# Mutating a nanobody against HypA

The target is hydrogenase maturation factor HypA from unclassified Deltaproteobacteria.

Target sequence: MHEVSLAIEIVRTIVDAATANGALRVESAEIELGDLTCVDPETLRFAFEVARKDTVAANCVLHIHPVALVVRCAACGFEGAQSREELFCPDCEQSSLSILKGRELRVLSIEVEDLQDA

Starting nanobody, numbered sequentially: QVQLVESGGGPVEAGGSLRLSCAASGRTLSTYSVAWFRQAPGKEREFLSVLQWGGGTPSIADSVKGRFTMSRDPAKITVYLQMNGLKPEDTAVYYCAAASGRIIPLGGYPGAYADWGQGTQVTVSS

A model of the two together, with the target as the first chain:
Amino acid sequence: MHEVSLAIEIVRTIVDAATANGALRVESAEIELGDLTCVDPETLRFAFEVARKDTVAANCVLHIHPVALVVRCAACGFEGAQSREELFCPDCEQSSLSILKGRELRVLSIEVEDLQDA
Amino acid sequence: QVQLVESGGGPVEAGGSLRLSCAASGRTLSTYSVAWFRQAPGKEREFLSVLQWGGGTPSIADSVKGRFTMSRDPAKITVYLQMNGLKPEDTAVYYCAAASGRIIPLGGYPGAYADWGQGTQVTVSS
Repeated sequence: MHEVSLAIEIVRTIVDAATANGALRVESAEIELGDLTCVDPETLRFAFEVARKDTVAANCVLHIHPVALVVRCAACGFEGAQSREELFCPDCEQSSLSILKGRELRVLSIEVEDLQDA
Repeated sequence: QVQLVESGGGPVEAGGSLRLSCAASGRTLSTYSVAWFRQAPGKEREFLSVLQWGGGTPSIADSVKGRFTMSRDPAKITVYLQMNGLKPEDTAVYYCAAASGRIIPLGGYPGAYADWGQGTQVTVSS
């Protein structure tokens, strides 16, 4: 996963949302980051701090919400959290796992400076 | 704080329509985002739609696009959810929620919404 490319896309999403709502400064953003993205949160945060420069998000603090990998076994109905290195269902040892959560990479919300004050 | 009260729920036959209302009071809504969510028994809350009170086109969740529309009436300080083509799967408690003008939600993240109504039950019979 290319953390720099992701940071650029996250900044673009934040800036577009702020601009569409007439905001001149973004103070923070909440994002979801799934375990299956294999993105290191601290590397992503560093790349974001570089990418945000000279934008309305220049001082935006990034809050990263990790999302654990959750799978469902089609064979026996097991449902639970699992390491991304695990290939088999822990209950029945079949390889029929589908992914319920853990692929997320999205901006949930942004906090802007009070528009009344701006 | 914004106080939100949902109404208009009730029983309806499959294929029918309902219009839910969310009356707001307390503070001025001019900078708020208002959203509709629903929660079926045993499931997580599901985002349905959001609009910025000051203007703009509502965002509608893909799962209900084409069947549900969101609107507002500034004179009554009320938002609406028009639900058409109702299915038994639409049975849930429907909630409205508000985010302050400092928070711009990009969809269905419940943590972006500080104020919630009590909910109104919609029950769709087959």

All structures and binding effects described here are computed, not measured.

## Candidate 1: I104L/Y109S

I104L/Y109S, in the binder's CDR3 loop, is predicted to weaken binding, so the starting design remains the reference, the design on which the next mutations are made and judged. Binder I104 rests against target N21, I110 and V112 and shares a backbone hydrogen bond with I110. Leucine, which branches farther from the backbone, loses the V112 contact. Serine at 109 gives up the tyrosine's packing against target L108, and binder R102 loses a salt bridge to target E27. Reduced nonpolar contact is a plausible cause, though either mutation could be responsible.

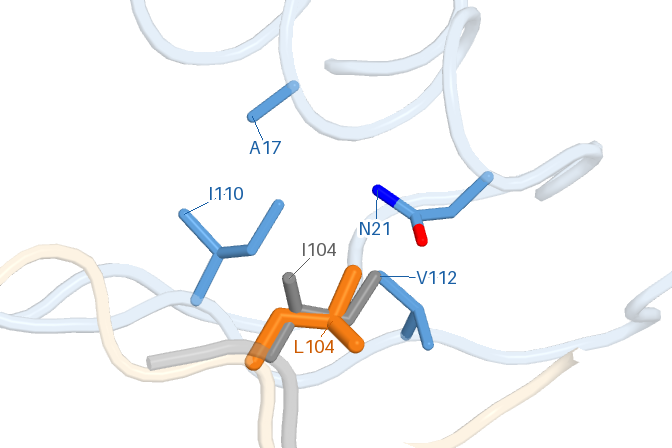
I104L near target A17, N21, I110 and V112, with the old side chain gray, the new one orange and target residues blue. Only one of the repeated predictions is pictured each time, with dashes for its possible hydrogen bonds; the text follows the consensus of the predictions, so the two can differ.

## Candidate 2: I104D/Y109W

I104D/Y109W is predicted to weaken binding greatly. The model cannot place this binder reliably, so its contacts are unknown. Aspartate would put a charge beside the nonpolar target residues I110 and V112, which is usually costly, but the bulky tryptophan may also contribute.

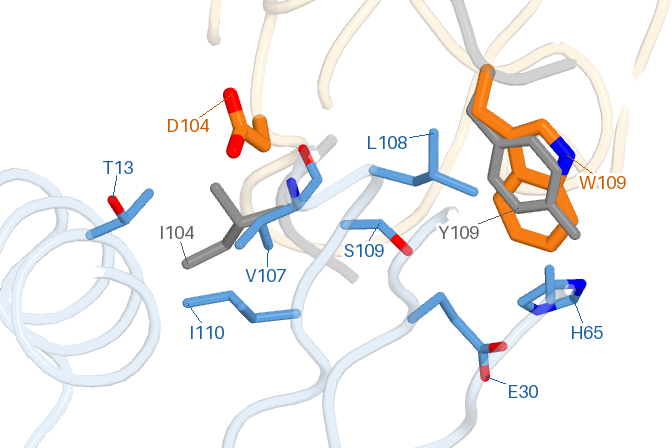
I104D/Y109W laid onto the reference pose, with target T13, E30, H65 and V107 through I110.

## Candidate 3: W53R

W53R, in CDR2, is predicted to strengthen binding and becomes part of the reference. The tryptophan has no lasting contact with HypA. Arginine donates a hydrogen bond to the backbone of target N21, in a helix, and forms a salt bridge with target D114, in a loop. Its long reach and positive charge appear to put an idle position to use.

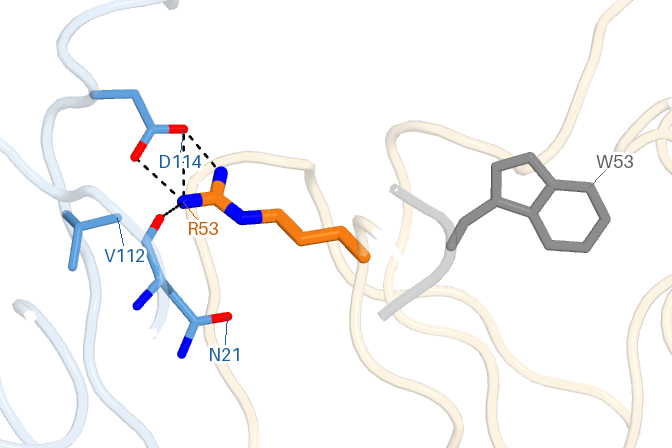
W53R with target N21, V112 and D114.

## Candidate 4: G101S/L106I

The CDR3 pair G101S/L106I is predicted to strengthen binding, and both mutations join W53R in the reference. Serine supplies a hydrogen bond to target D114 where glycine has no stable contact. Isoleucine at 106 keeps leucine's packing against target A17 and V107 and its backbone hydrogen bond with L108, but no longer packs against L108.

The neighbors adjust too. Binder Q52 settles against target N21, and binder R102 against D114. Binder R53 gives up its D114 salt bridge and now meets target E113 and L115, while binder G107 and Y109 lose contacts with target L108 and E30, respectively. With so much changing, neither mutation can take the credit alone.

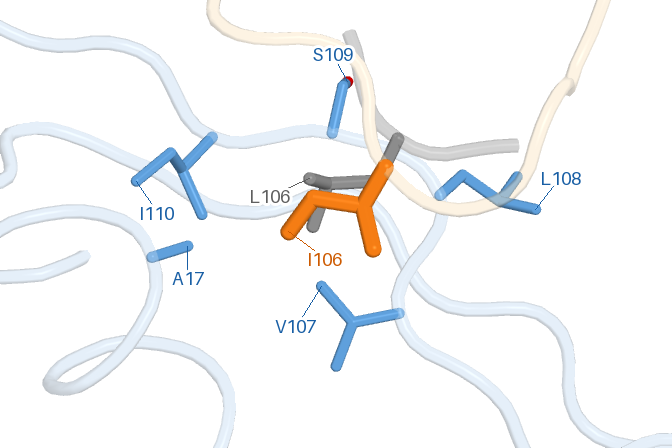
L106I with target A17 and V107 through I110.

## Candidate 5: R53D/R102K

Together, R53D/R102K are predicted to weaken binding sharply, and the reference stands. Binder R53 hydrogen-bonds to the backbone of target E113 and lies against L115, whereas aspartate only grazes target N21. In CDR3, R102 forms a salt bridge with target E111, packs against D114 and pairs its backbone with V112. Lysine retains just the backbone bond, suggesting that positive charge alone cannot replace arginine's broad guanidinium group. The supporting contacts of binder Q52 and S101 also disappear.

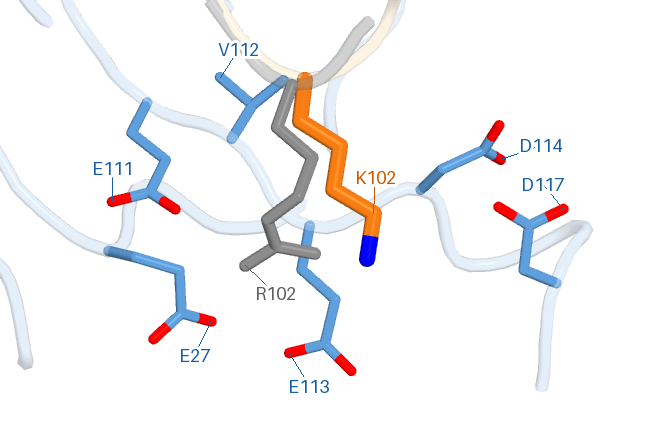
R102K with target E27, E111 through D114, and D117.

## Candidate 6: Q52K/I104V

Q52K/I104V is predicted to weaken binding by a wide margin. In CDR2, glutamine's packing against target N21 dwindles to a glancing touch with lysine. Valine keeps all of isoleucine's partners, and binder I106 even gains packing against target L108. The smaller valine may fill its site less snugly, but the contacts do not explain so large a loss.

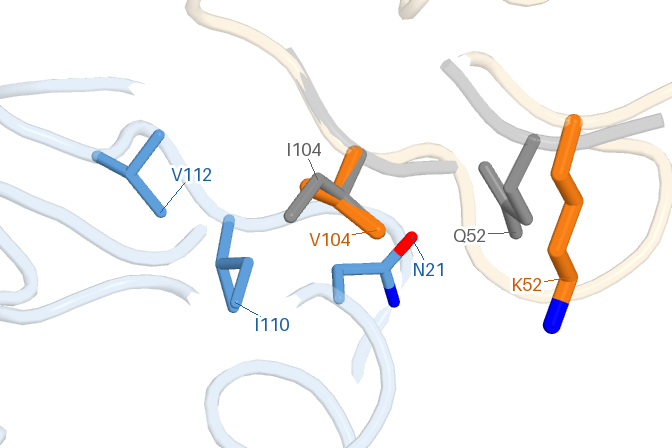
Q52K/I104V with target N21, I110 and V112.

## Candidate 7: R53Q/I103L

The combination R53Q/I103L is predicted to weaken binding greatly. Glutamine loses arginine's hold on target E113 and L115 and merely brushes N21. At CDR3 position 103, leucine lies against target E111 as isoleucine does. The visible loss points toward position 53, although a cost from the leucine cannot be excluded.

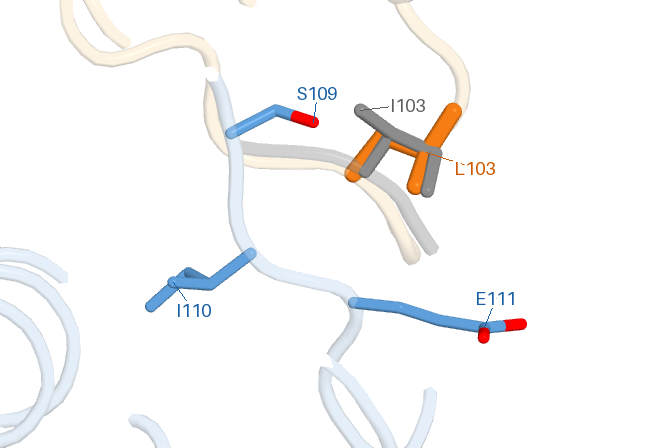
I103L with target S109, I110 and E111.

## Candidate 8: Y109S

Y109S alone is predicted to leave binding about the same and is not adopted. In this background, serine still contacts target L108, so the aromatic ring seems dispensable. That casts suspicion on I104L in candidate 1, though the reference there is different and the serine loses its contact.

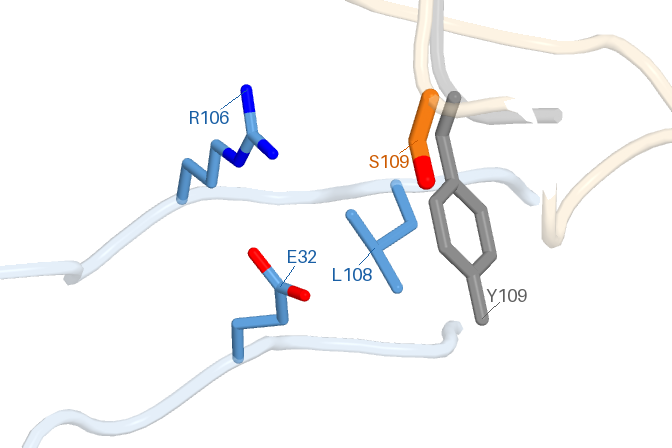
Y109S with target E32, R106 and L108.

## Candidate 9: R102K/I104F

R102K/I104F is predicted to weaken binding severely. Lysine again loses the salt bridge to target E111 and the packing against D114. Phenylalanine touches target N21 and V112 but no longer packs against I110, perhaps because its flat ring fits the site poorly. Binder Q52 and S101 lose their contacts as well. Both mutated positions keep their backbone hydrogen bonds, which appear insufficient without suitable side chains.

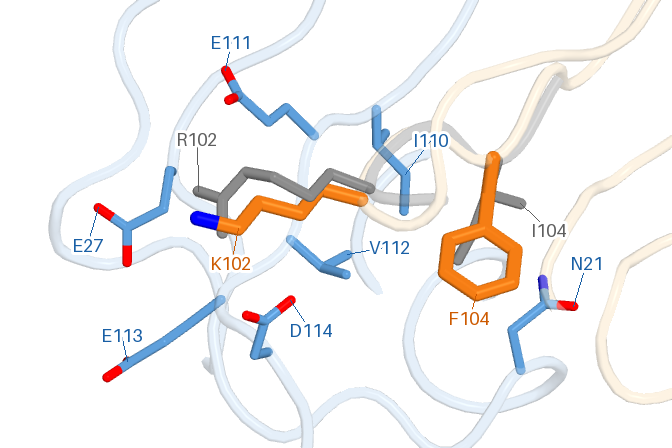
R102K/I104F with target N21, E27 and I110 through D114.

## Candidate 10: P105D

P105D, in CDR3, is predicted to weaken binding. Proline and aspartate alike only skim target L108 and S109, so the changes lie elsewhere. Binder E44 gains a salt bridge with target K101, and binder G107 gains hydrogen bonds to target R106 and L108. Meanwhile, binder Q52 lets go of target N21, and binder S101 and R102 let go of D114. Proline restricts backbone rotation, so it may help by shaping the loop.

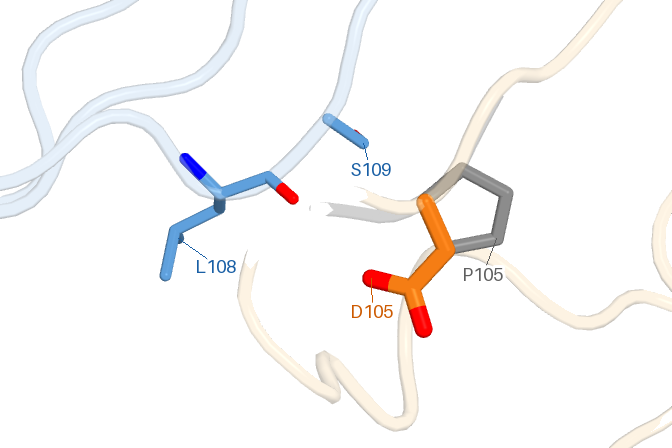
P105D with target L108 and S109.

## Candidate 11: I103V

With I103V, predicted binding is essentially unchanged, and the reference keeps isoleucine. The shorter valine gives up packing against target E111 and only brushes S109 and I110. That packing therefore seems to contribute little.

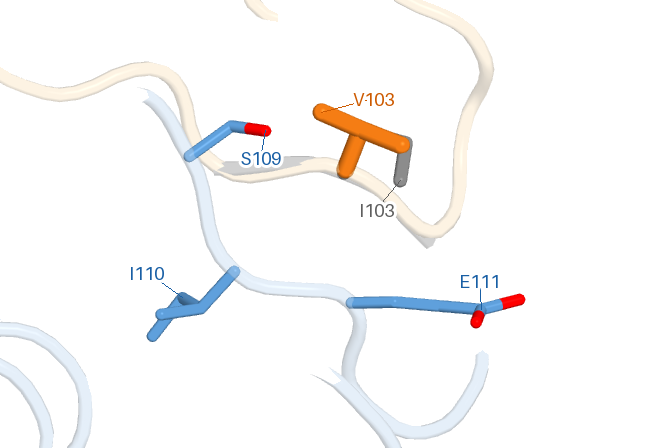
I103V with target S109, I110 and E111.

## Candidate 12: R102W/I103N

R102W/I103N is predicted to weaken binding greatly. Asparagine preserves the packing against target E111, but the neutral tryptophan cannot form arginine's salt bridge and keeps only the backbone bond to target V112. Binder Q52 and S101 also disengage. A new salt bridge between binder R53 and target D117 apparently fails to compensate.

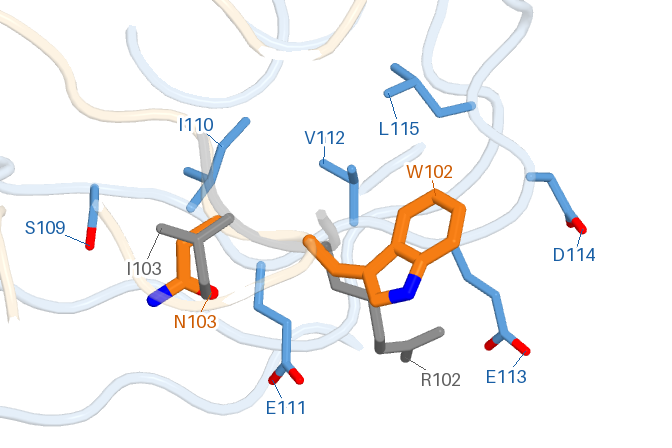
R102W/I103N with target S109 through L115.

## Candidate 13: R102D

On its own, R102D is predicted to weaken binding drastically. The binder shifts on the target, and position 102 exchanges its contacts with target E111, V112 and D114 for a faint touch on L108. The contacts of binder Q52 and S101 go too. Aspartate is short and probably repelled by these acidic neighbors. This single mutation isolates the importance of position 102, which the paired mutations only suggest.

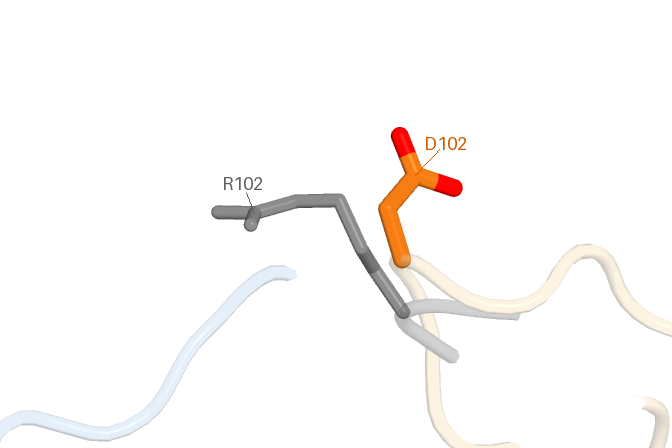
R102D, with the old binder laid onto the new pose and no target residue near enough to draw.

## Candidate 14: R53I/I103W

R53I/I103W is predicted to weaken binding sharply. Isoleucine, with no side-chain hydrogen bond donor, loses the contacts with target E113 and L115 and finds no stable replacement. Binder Q52 also leaves target N21. Tryptophan at 103 still lies against target E111, so losing the arginine is the likelier cause, as in candidate 7.

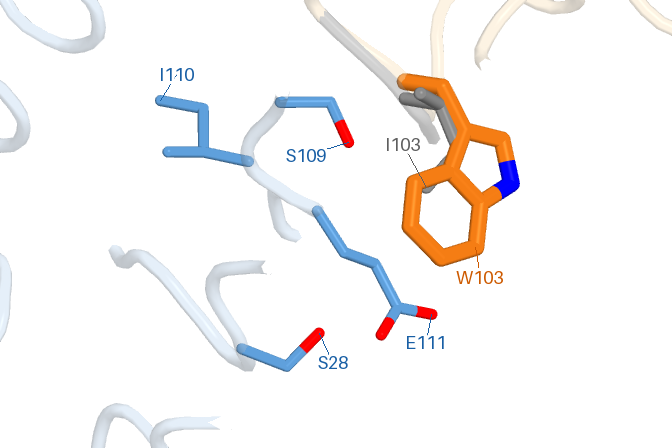
I103W with target S28, S109, I110 and E111.

## Candidate 15: I104H/I106W

The pair I104H/I106W is predicted to weaken binding greatly. Histidine hydrogen-bonds to target N21 and packs against A17 and I110, but loses V112. Tryptophan extends beyond isoleucine's target partners, A17 and V107, to pack against T13, L108, S109 and I110. Binder R102 gains a hydrogen bond to the target V112 backbone, yet it and S101 lose target D114, and binder Q52 loses N21. The larger rings may unsettle the rest of the interface: more contact need not mean a better fit.

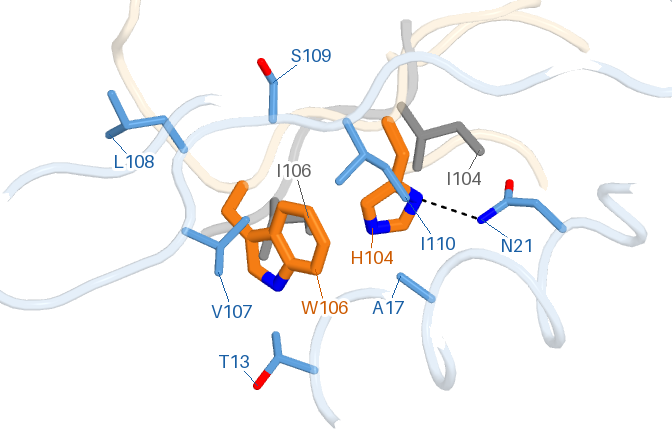
I104H/I106W with target T13, A17, N21 and V107 through I110.

## Candidate 16: R53Y/I106W

R53Y/I106W is predicted to weaken binding. Tryptophan spreads over the same broad patch, while tyrosine trades target E113 and L115 for packing against N21 and a hydrogen bond to its backbone. Binder Q52 switches from packing to hydrogen bonding with N21, and binder G54 bonds there too, but binder S101 loses target D114. The added contacts on the helix seem not to repay those lost on the target's loop, though neither mutation is tested alone.

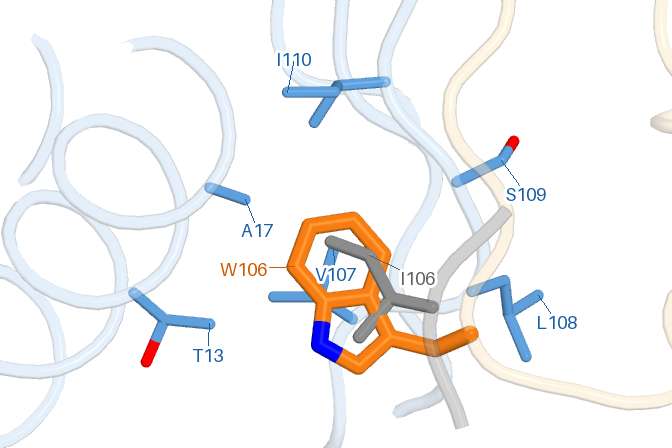
I106W with target T13, A17 and V107 through I110.

## Candidate 17: I104T

The single mutation I104T is predicted to weaken binding greatly. Threonine keeps the backbone bond and packing with target I110 but loses N21 and V112. Binder S101 and R102 release target D114, although binder R53 regains its salt bridge there. Threonine branches like isoleucine but is smaller and polar, which suggests that this site needs nonpolar bulk as well as a matching shape.

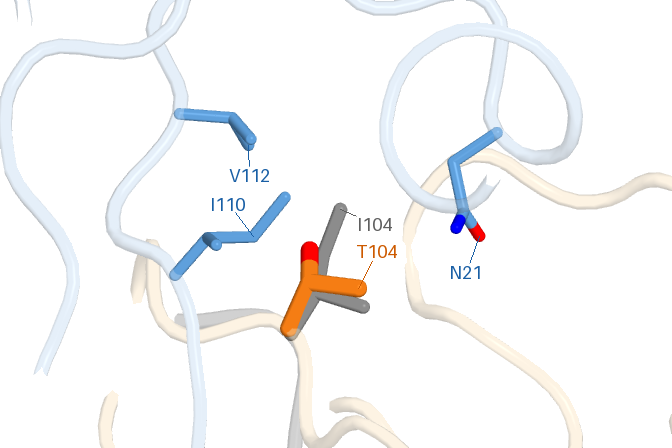
I104T with target N21, I110 and V112.

## The final design: W53R/G101S/L106I

Candidate 4 is the best design overall. Relative to the start it carries W53R/G101S/L106I, which together are predicted to strengthen binding greatly, and its interface is modelled with confidence.

Final sequence: QVQLVESGGGPVEAGGSLRLSCAASGRTLSTYSVAWFRQAPGKEREFLSVLQRGGGTPSIADSVKGRFTMSRDPAKITVYLQMNGLKPEDTAVYYCAAASSRIIPIGGYPGAYADWGQGTQVTVSS

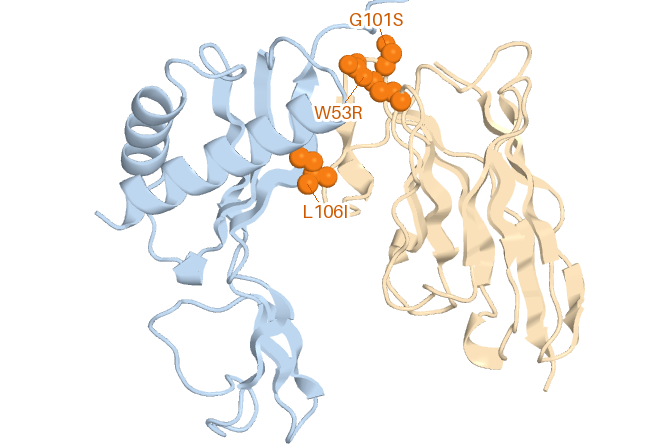
The final complex, with HypA pale blue, the binder pale orange and the W53R/G101S/L106I side chains as orange spheres.

## What HypA wants from a binder

The predictions favor a CDR3 that runs alongside a target strand, with backbone hydrogen bonds from binder positions 102, 104 and 106 to target V112, I110 and L108. The clearest side-chain preferences are arginine at 102, beside target E111 and D114, and isoleucine at 104, against target N21, I110 and V112. Arginine at binder position 53 helps engage the target's acidic loop, and proline at 105 may hold CDR3 in shape. Binder S101 and I106 are favored as a pair, with Q52 supporting them against target N21.

Binder positions 103 and 109 are more forgiving, accepting valine and serine, respectively. The predictions argue against aspartate at 102 or 105, a small polar residue at 104, and replacing either arginine. Candidates with large rings at 104 or 106 also fare poorly, though always alongside another mutation. Preserving the fit along the strand and the contacts around target D114 appears to matter more than covering extra surface.